# Questions for a Minibinder on a Cyanobacterial SET Domain

The target is a SET domain-containing protein from Cyanophyceae; SET domains are best known as protein lysine methyltransferases. The binder is a minibinder of 94 residues. Every structure and every ranking described here comes from computation, not from a laboratory measurement.

Target sequence: MTNQPNYPQQTGDLSFSDIDHLIDNAPNCGPGTSQIHGYGLIAVTTIEKGNVIIDFSDRKLYVEKRFSELEQWRLKSGKYTGISEEKCVISEKFTKYSLLNHSRQPNAITDFEARKVIALRDILPGEEVTVDYRLEPVSSQAKSYIQHFI

Starting design: MYEEADREHRKVSEEFFALIRAGVPAEEAARRGIPRVKELMKKHLGMSEEEVDEVVEELARRRGLPIYFVVNSGGLFRELEELRERLRRRRRRR

Predicted starting complex, target first:
């Protein structure tokens, strides 16, 4: 899907003021210029293979919604994270998760049930953290909006 | 409609991610999980061995990602059933 972060729109939509107010759910990473699109999530320390990079499980920050309950603008813009075909999570605030860009050869993978992004290999300082948006669960309705980005 | 199959699939996905966190390469972790999902297709969808192989190959072609098969999305078994029906229709035209 994706998605939210959502390939290209997510990072392309972030302004300098948005960057200054990011909620820190990825302590070994920070915002930086992306080789892929806009701003990205850049490792600032070595992240070992298998380690959790981002934890987006905070239920006060990420509110669970059904896709059927989403406002149309979220569906069109990808401002949500799917967790099953029927459900997603949204946040009213930008977090470091919002910086994740898409790659077909990612160095990280999202566990949508545990709501964690996990390193697939060692990620060195300066490398951009990426995921494959095609793995995100989405409703069939939301799929129509994202096929243009993948 | 596929609640029990999805529940069992979540266990496969949990084991896949446990392997990832232990540092197992993703392709290997997925290969360990695929036979278990094939058993669920036989058990919950009544597929024959031949149908399982055919549907798995078609899903891999459509998604391009073996990992998709072992990651829990909550919609896998509906998609698998739809693919079986599509393949059966193609066979009947011949």
């Amino acid at each position: 899907m994706t998605n939210q972060p959502n390939y290209p729109q997510q990072t392309g939509d972030l302004s300098f003021s948005d960057i200054d107010h990011l909620i820190d759910n990825a302590p070994n990473c920070g915002p930086g210029t992306s080789q892929i699109h806009g701003y990205g999530l850049i490792a600032v320390t070595t992240i070992e293979k298998g380690n959790v990079i981002i934890d987006f499980s905070d239920r006060k920050l990420y509110v669970e919604k059904r896709f059927s309950e989403l406002e149309q603008w979220r569906l069109k813009s990808g401002k949500y994270t799917g967790i099953s075909e029927e459900k997603c999570v949204i946040s009213e605030k930008f977090t470091k998760y919002s910086l994740l860009n898409h790659s077909r050869q990612p160095n990280a993978i999202t566990d949508f049930e545990a709501r964690k992004v996990i390193a697939l290999r060692d990620i060195l300082p300066g490398e951009e953290v990426t995921v494959d948006y095609r793995l995100e669960p989405v409703s069939s309705q939301a799929k129509s909006y994202i096929q243009h980005f993948i | 409609m596929y609640e029990e199959a999805d529940r069992e699939h979540r266990k496969v996905s949990e084991e896949f991610f446990a392997l990832i966190r232990a540092g197992v390469p993703a392709e290997e972790a997925a290969r360990r999980g695929i036979p278990r999902v094939k058993e669920l297709m036989k058990k919950h969808l009544g597929m024959s061995e031949e149908e399982v192989d055919e549907v798995v190959e078609e899903l891999a072609r459509r998604r391009g990602l073996p990992i998709y098969f072992v990651v829990n999305s909550g919609g896998l078994f509906r998609e698998l059933e739809e693919l079986r029906e599509r393949l059966r229709r193609r066979r009947r035209r011949r």

In its modelled pose, the starting design lays its first helix against the target. Binder Phe16 and Phe17 rest on target Ile109, with Phe17 also reaching Thr110 and Asp111. Ile20 sits against Leu120, and Arg21 against Ile118. Arg10 lies along Glu113, while Glu14 brings a second negative charge near that same glutamate. After the helix, the backbone of Gly23 hydrogen-bonds to Lys49. Farther along the chain, Leu65 and Tyr68 cover Leu135, with Leu65 also touching Arg134. Ser73 meets Pro137, and Arg78 forms a salt bridge with Glu85.

Each trial alters the running best, which is the strongest design so far by prediction. A variant predicted to be stronger replaces it; otherwise the running best stays.

## 1. Gly23Gln

Gly23 sits in the loop after helix 1, where its backbone hydrogen-bonds to target Lys49. The substitution adds a long polar side chain. Rank Gly23Gln against the running best: which binds the target more strongly?

Result: The running best is predicted to bind much more strongly, so it stays. The variant has no reliable modelled placement, and contacts for Gln23 cannot be read. A likely reason is size: glutamine brings bulk to a spot where glycine has no side chain.

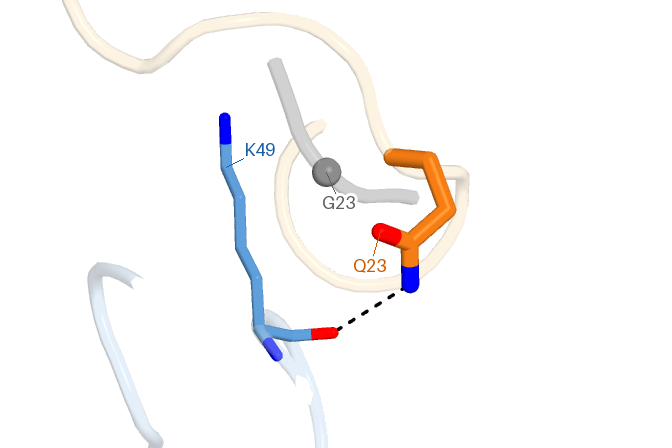
Close-up of Gly23Gln near target Lys49, with the old side chain in gray, the new one in orange and the target's residues in blue. Here and below, any dashes link polar atoms that lie close in one sampled model; the text counts only contacts that most of the models share.

## 2. Phe17His and Ile20Trp

Both residues are on helix 1. Phe17 covers target Ile109, Thr110 and Asp111, and Ile20 sits against Leu120. Where does the Phe17His, Ile20Trp variant stand relative to the running best?

Result: Behind it, by prediction, and the running best is kept. The modelled binder moves to a different place: His17 now meets Cys29, Val44 and Lys96, while Trp20 lies among Ile19, Leu22, Asp24 and Lys96. Perhaps the more polar histidine suits the original greasy patch less well, but the two changes cannot be separated.

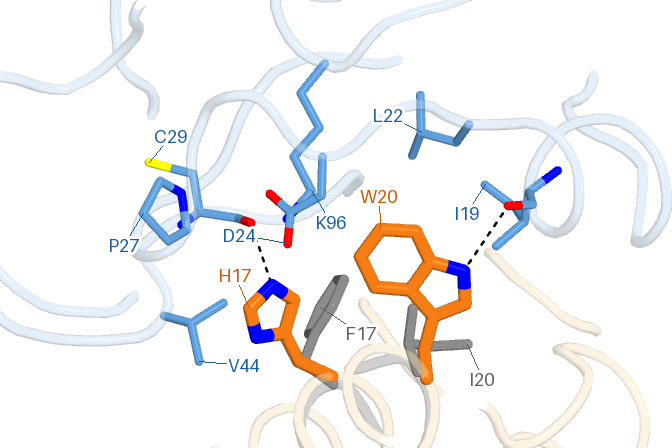
Close-up of Phe17His and Ile20Trp, with the old binder laid onto the new pose, near target Ile19, Leu22, Asp24, Pro27, Cys29, Val44 and Lys96.

## 3. Phe17Tyr and Arg21Asp

Phe17 again starts on Ile109, Thr110 and Asp111. One turn along the helix, Arg21 lies against target Ile118. Estimate whether Phe17Tyr with Arg21Asp improves, impairs or maintains binding.

Result: It likely impairs binding, by a large margin in the prediction, and is not adopted. Neither new side chain has a trustworthy position. Arg21Asp reverses a charge and shortens the side chain, which may hurt, yet the added hydroxyl at position 17 could also contribute.

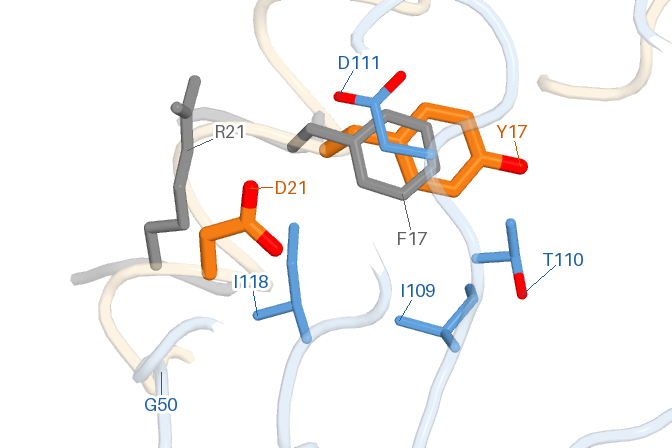
Close-up of Phe17Tyr and Arg21Asp, with the variant laid onto the earlier design's pose, near target Gly50, Ile109, Thr110, Asp111 and Ile118.

## 4. Gly23Ser and Ser73Tyr

Gly23 holds its backbone hydrogen bond to Lys49, and Ser73, in a later loop, rests on target Pro137. Rank Gly23Ser with Ser73Tyr against the running best: which binds more strongly?

Result: The running best is predicted to be stronger and remains in place. Ser23 keeps only a marginal contact with Lys49. Tyr73 shifts to Leu135, and binder Tyr68 gains contact with Arg134. The added aromatic surface evidently does not make up the difference; losing the Lys49 hydrogen bond may be part of the cause.

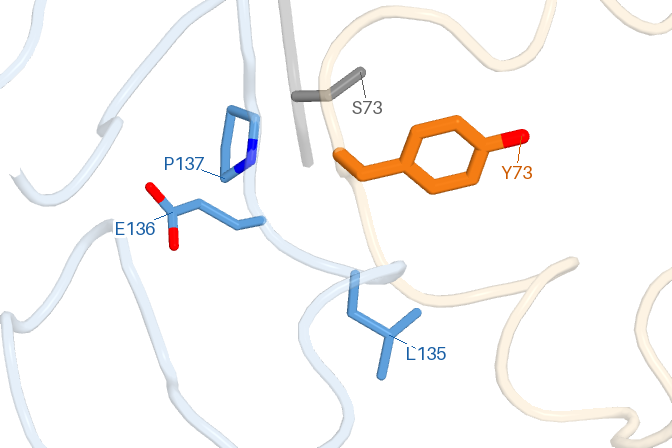
Close-up of Ser73Tyr near target Leu135, Glu136 and Pro137.

## 5. Arg78Tyr

Arg78, on helix 5, forms a salt bridge with target Glu85. Tyrosine is aromatic and uncharged. Where does the Arg78Tyr variant stand relative to the running best?

Result: Behind the running best, according to the prediction, so the arginine stays. Tyr78 makes only slight contact with Glu85 and Ser140. Elsewhere, Arg63 gains a hydrogen bond to the backbone of Arg134, and Glu79 a salt bridge with Lys143. These gains do not rescue the ranking, plausibly because Glu85 loses its positive partner.

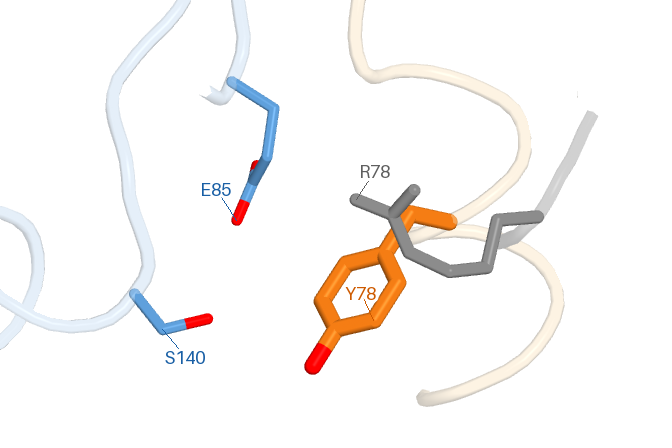
Close-up of Arg78Tyr near target Glu85 and Ser140.

## 6. Phe16Asp and Ala26Val

Phe16 presses on target Ile109 from helix 1. Ala26, at helix 2, has only a faint contact with Leu120. Estimate whether Phe16Asp with Ala26Val improves, impairs or maintains binding.

Result: It likely impairs binding, with a large predicted drop, and the running best is unchanged. The model places neither new residue dependably. A negative charge is a poor match for Ile109, so Phe16Asp is the likelier culprit, though the pair was not split.

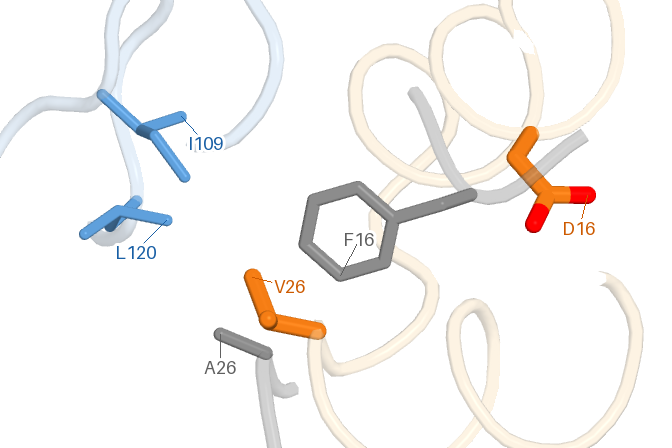
Close-up of Ala26Val and Phe16Asp near target Ile109 and Leu120.

## 7. Phe17Gln

Here Phe17 changes alone. The phenylalanine covers Ile109, Thr110 and Asp111; glutamine is polar and has no ring. Rank Phe17Gln against the running best: which binds the target more strongly?

Result: The running best is predicted to be far stronger and is retained. No dependable pose emerges for Gln17. Because nothing else changes, the predicted loss belongs to this position, probably because glutamine cannot replace the phenylalanine's hydrophobic surface.

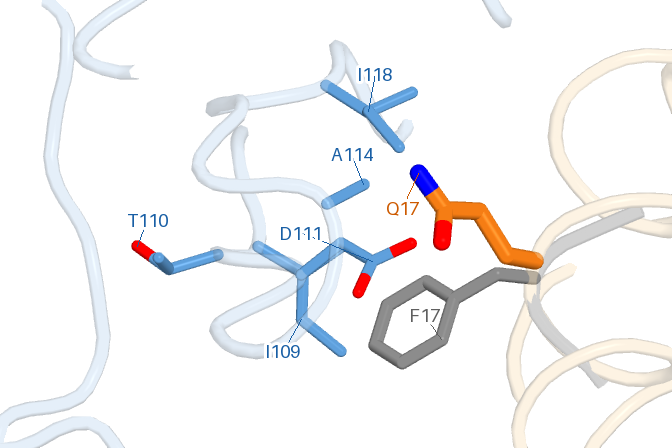
Close-up of Phe17Gln, with the variant laid onto the earlier design's pose, near target Ile109, Thr110, Asp111, Ala114 and Ile118.

## 8. Pro25Asp

Pro25 lies in the loop after helix 1 and has no steady contact with the target. Lys49 is nearby, already hydrogen-bonded to the backbone of Gly23. Where does the Pro25Asp variant stand relative to the running best?

Result: Ahead of it, by prediction, and Pro25Asp is carried forward as part of the new running best. Asp25 forms a modelled salt bridge with Lys49. Opposite charges offer a simple explanation: an idle position now has a partner.

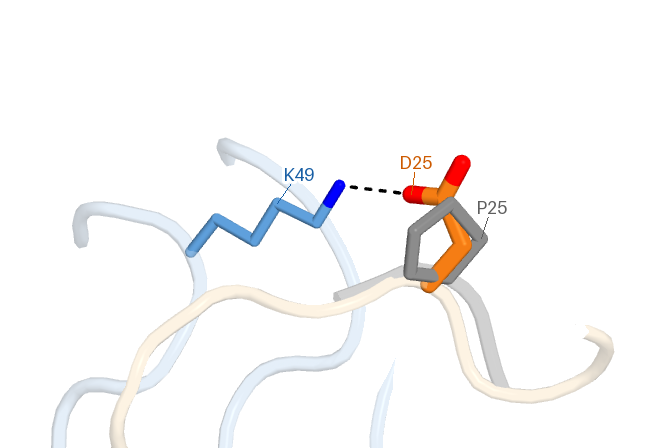
Close-up of Pro25Asp near target Lys49.

## 9. Arg63Tyr and Ile67Tyr

Arg63, on helix 3, just grazes target Arg134. Ile67, on helix 4, has a similarly light contact with Ile109. Estimate whether Arg63Tyr with Ile67Tyr improves, impairs or maintains binding.

Result: It likely impairs binding, and the predicted loss is large; the running best stays. Neither tyrosine is placed with confidence, so the contacts do not explain the result. Nor does the pair show which substitution matters more.

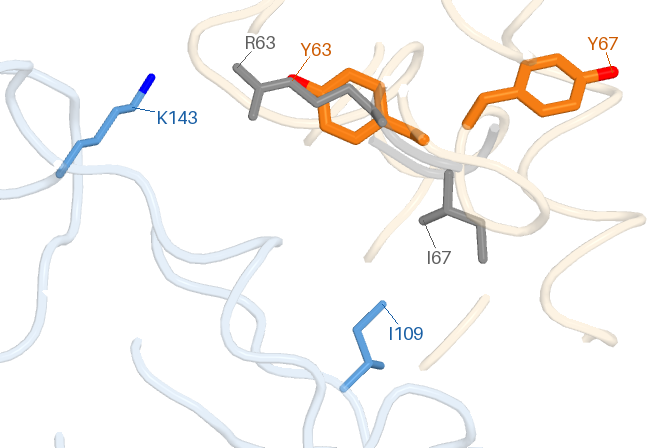
Close-up of Arg63Tyr and Ile67Tyr, with the variant laid onto the earlier design's pose, near target Ile109 and Lys143.

## 10. Arg21Trp

In the running best, Arg21 lies against target Val52 and Ile118. Tryptophan offers more hydrophobic surface but no charge. Rank Arg21Trp against the running best: which binds more strongly?

Result: The running best is predicted to bind much more strongly, and Arg21 remains. Trp21 has no reliable modelled position. This single change ties the loss to position 21, where a bulky, rigid ring system may fit less well than a flexible arginine.

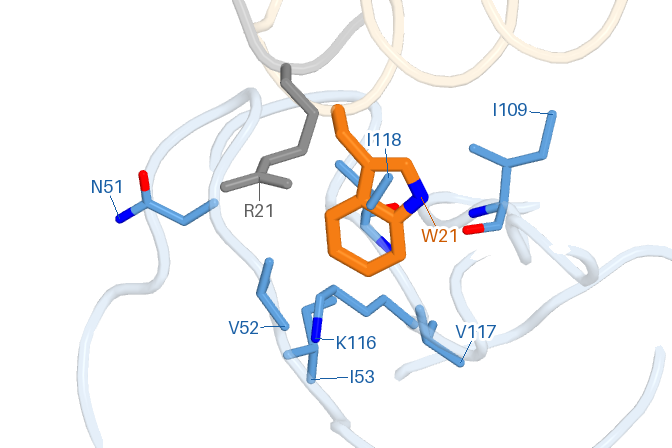
Close-up of Arg21Trp, with the variant laid onto the earlier design's pose, near target Asn51, Val52, Ile53, Ile109, Lys116, Val117 and Ile118.

## 11. Phe16Leu and Tyr68Phe

Phe16 touches Ile109, and Tyr68, on helix 4, covers Leu135. Both replacements stay hydrophobic. Where does the Phe16Leu, Tyr68Phe variant stand relative to the running best?

Result: Far behind it, in the prediction, so neither substitution is kept. Leu16 has no steady target contact. Phe68 still covers Leu135 and adds Arg134, while Ile67 settles on Ile109. However, Ile20 loses Ile118 and Asp25 loses its salt bridge with Lys49. Leucine's smaller side chain may be the weak point, but the pair leaves this open.

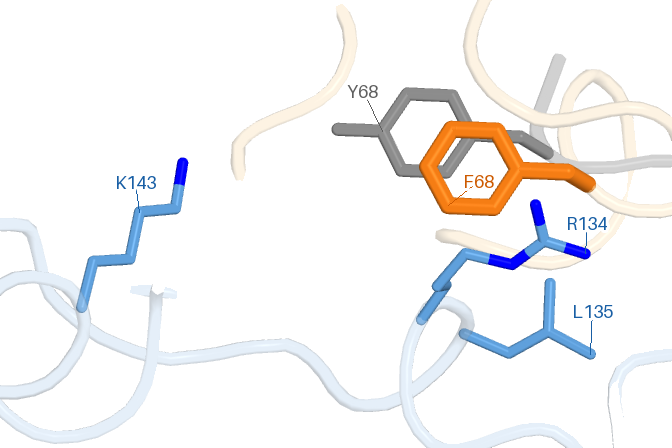
Close-up of Tyr68Phe near target Arg134, Leu135 and Lys143.

## 12. Phe17Asp and Ile20Asn

Phe17 covers Ile109, Thr110 and Asp111, while Ile20 now touches both Ile118 and Leu120. Estimate whether Phe17Asp with Ile20Asn improves, impairs or maintains binding.

Result: It likely impairs binding, again with a large predicted loss, and the running best holds. Neither new side chain is positioned reliably. Two hydrophobic residues give way to polar ones, and Asp17 would also bring a negative charge towards target Asp111.

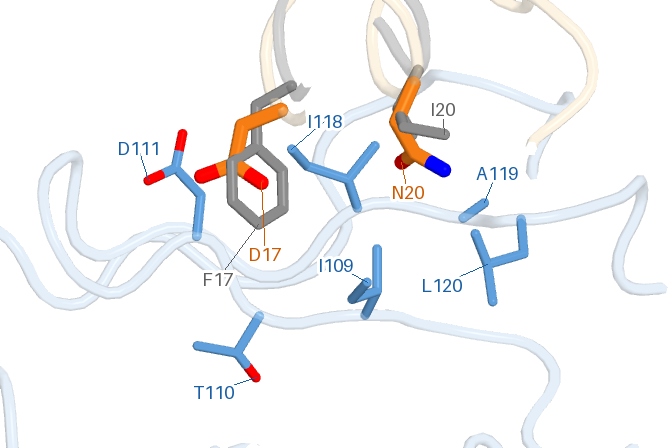
Close-up of Ile20Asn and Phe17Asp, with the variant laid onto the earlier design's pose, near target Ile109, Thr110, Asp111, Ile118, Ala119 and Leu120.

## 13. Ser13Arg and Arg63Tyr

Ser13, on helix 1, has no steady target contact, and Arg63 only grazes Arg134. Rank Ser13Arg with Arg63Tyr against the running best: which binds the target more strongly?

Result: The variant is predicted to be stronger, and both substitutions enter the running best. Arg13 forms a salt bridge with Glu113. Tyr63 rests on Ile150, and its backbone hydrogen-bonds to Arg134. Ser73 also gains a backbone-to-backbone hydrogen bond with Glu85. The opposite charges at Arg13 and Glu113 plausibly help, but the two substitutions share the credit.

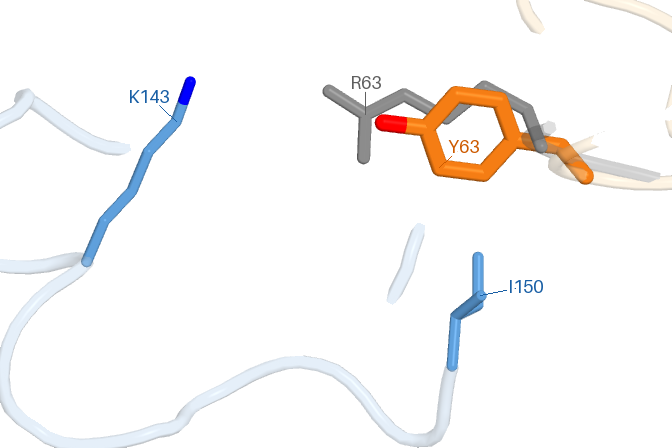
Close-up of Arg63Tyr near target Lys143 and Ile150.

## 14. Arg10Leu and Ser73Asp

Arg10 now forms a salt bridge with Glu113, alongside Arg13. Ser73 shares its backbone hydrogen bond with Glu85. Where does the Arg10Leu, Ser73Asp variant stand relative to the running best?

Result: Behind it, by prediction, and the running best is unchanged. Leu10 still touches Glu113 but cannot pair with its charge, and Arg13 loses its salt bridge too. Asp73 leaves Glu85 for Pro137. The weaker charge pairing at Glu113 is a plausible cause, though not an isolated one.

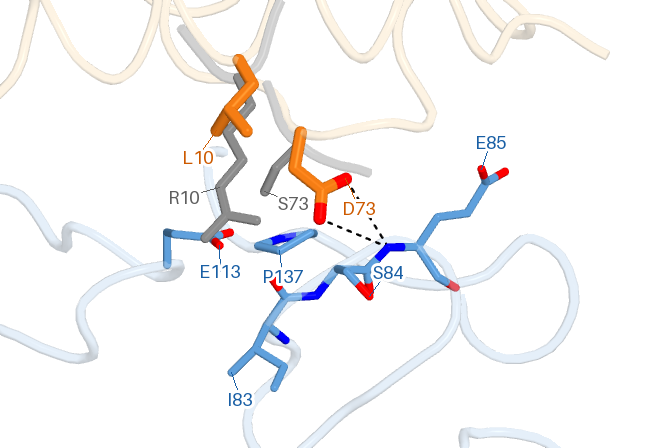
Close-up of Ser73Asp and Arg10Leu near target Ile83, Ser84, Glu85, Glu113 and Pro137.

## 15. Phe17Leu and Asp25Pro

Phe17 covers Ile109, Thr110 and Asp111, and Asp25 holds its salt bridge with Lys49. This trial trims the first and returns the second to proline. Estimate whether it improves, impairs or maintains binding.

Result: It likely impairs binding, by a wide predicted margin, and is set aside. Neither residue has a dependable modelled position. Proline cannot form the salt bridge to Lys49, and leucine lacks the aromatic ring; either loss could matter.

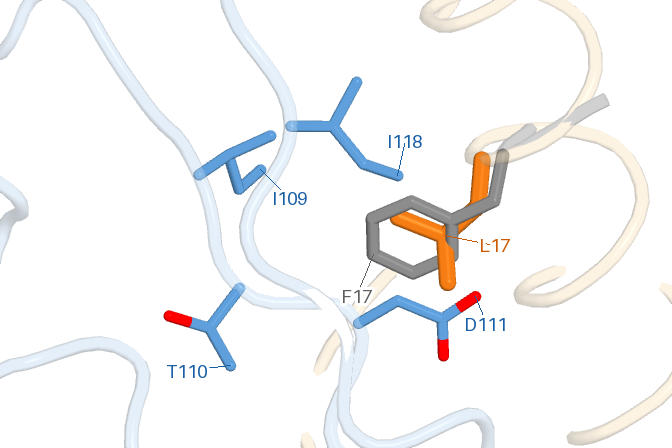
Close-up of Phe17Leu, with the variant laid onto the earlier design's pose, near target Ile109, Thr110, Asp111 and Ile118.

## 16. Lys38Arg

Lys38, on helix 2, has no steady contact with the target. Arginine keeps the positive charge. Rank Lys38Arg against the running best: which binds more strongly?

Result: Neither; the two are predicted to be about equivalent, and the running best stays. Arg38 also has no steady target contact, which fits a conservative change away from the interface.

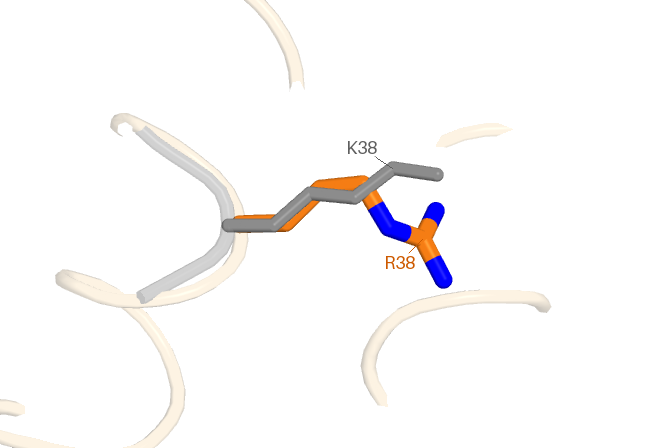
Close-up of Lys38Arg, where no target residue is close enough to be drawn.

## The final design

The overall best is the running best from trial 13, carrying Ser13Arg, Pro25Asp and Arg63Tyr. It is predicted to bind far better than the starting design, and its modelled interface is confident.

Final design: MYEEADREHRKVREEFFALIRAGVDAEEAARRGIPRVKELMKKHLGMSEEEVDEVVEELARRYGLPIYFVVNSGGLFRELEELRERLRRRRRRR

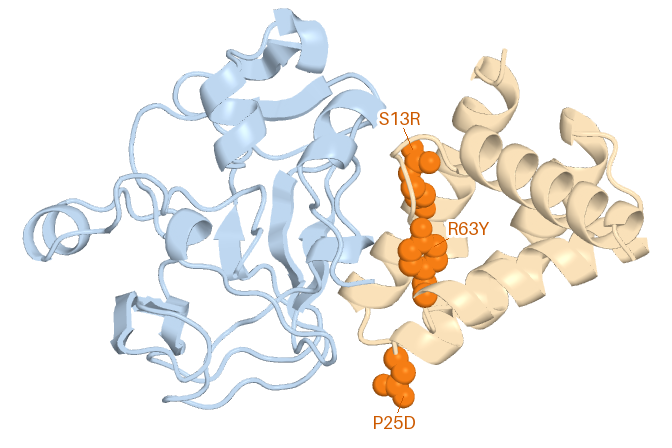
The whole final complex, with the target in pale blue, the binder in pale orange and the side chains that differ from the start shown as orange spheres.

## What this target wants from a binder

The predictions favor a hydrophobic core on helix 1. Phe17 is the clearest case: glutamine alone is predicted to be far worse, and no paired replacement there does better. Phe16 and Ile20 also appear to favor hydrophobic side chains towards Ile109, Ile118 and Leu120, but their replacements were tested only in pairs. Arg21 is best left as arginine, since tryptophan alone brings a large predicted loss.

Around this core, charges should be matched. Positive side chains at positions 10 and 13 suit Glu113, Arg78 suits Glu85, and Asp25 suits Lys49. The evidence is cleanest for Arg78 and Asp25, each tested by a single substitution. Gly23 is best kept small, with its backbone free to meet Lys49.

At the far side, Tyr63 works alongside Arg13, while Leu65, Tyr68 and Val71 line Leu135 in the final model. Ser73 is worth keeping, though its replacements always came with another change. The main things to avoid are polar or charged residues in the helix 1 core, bulk at position 23 and the loss of a matched charge.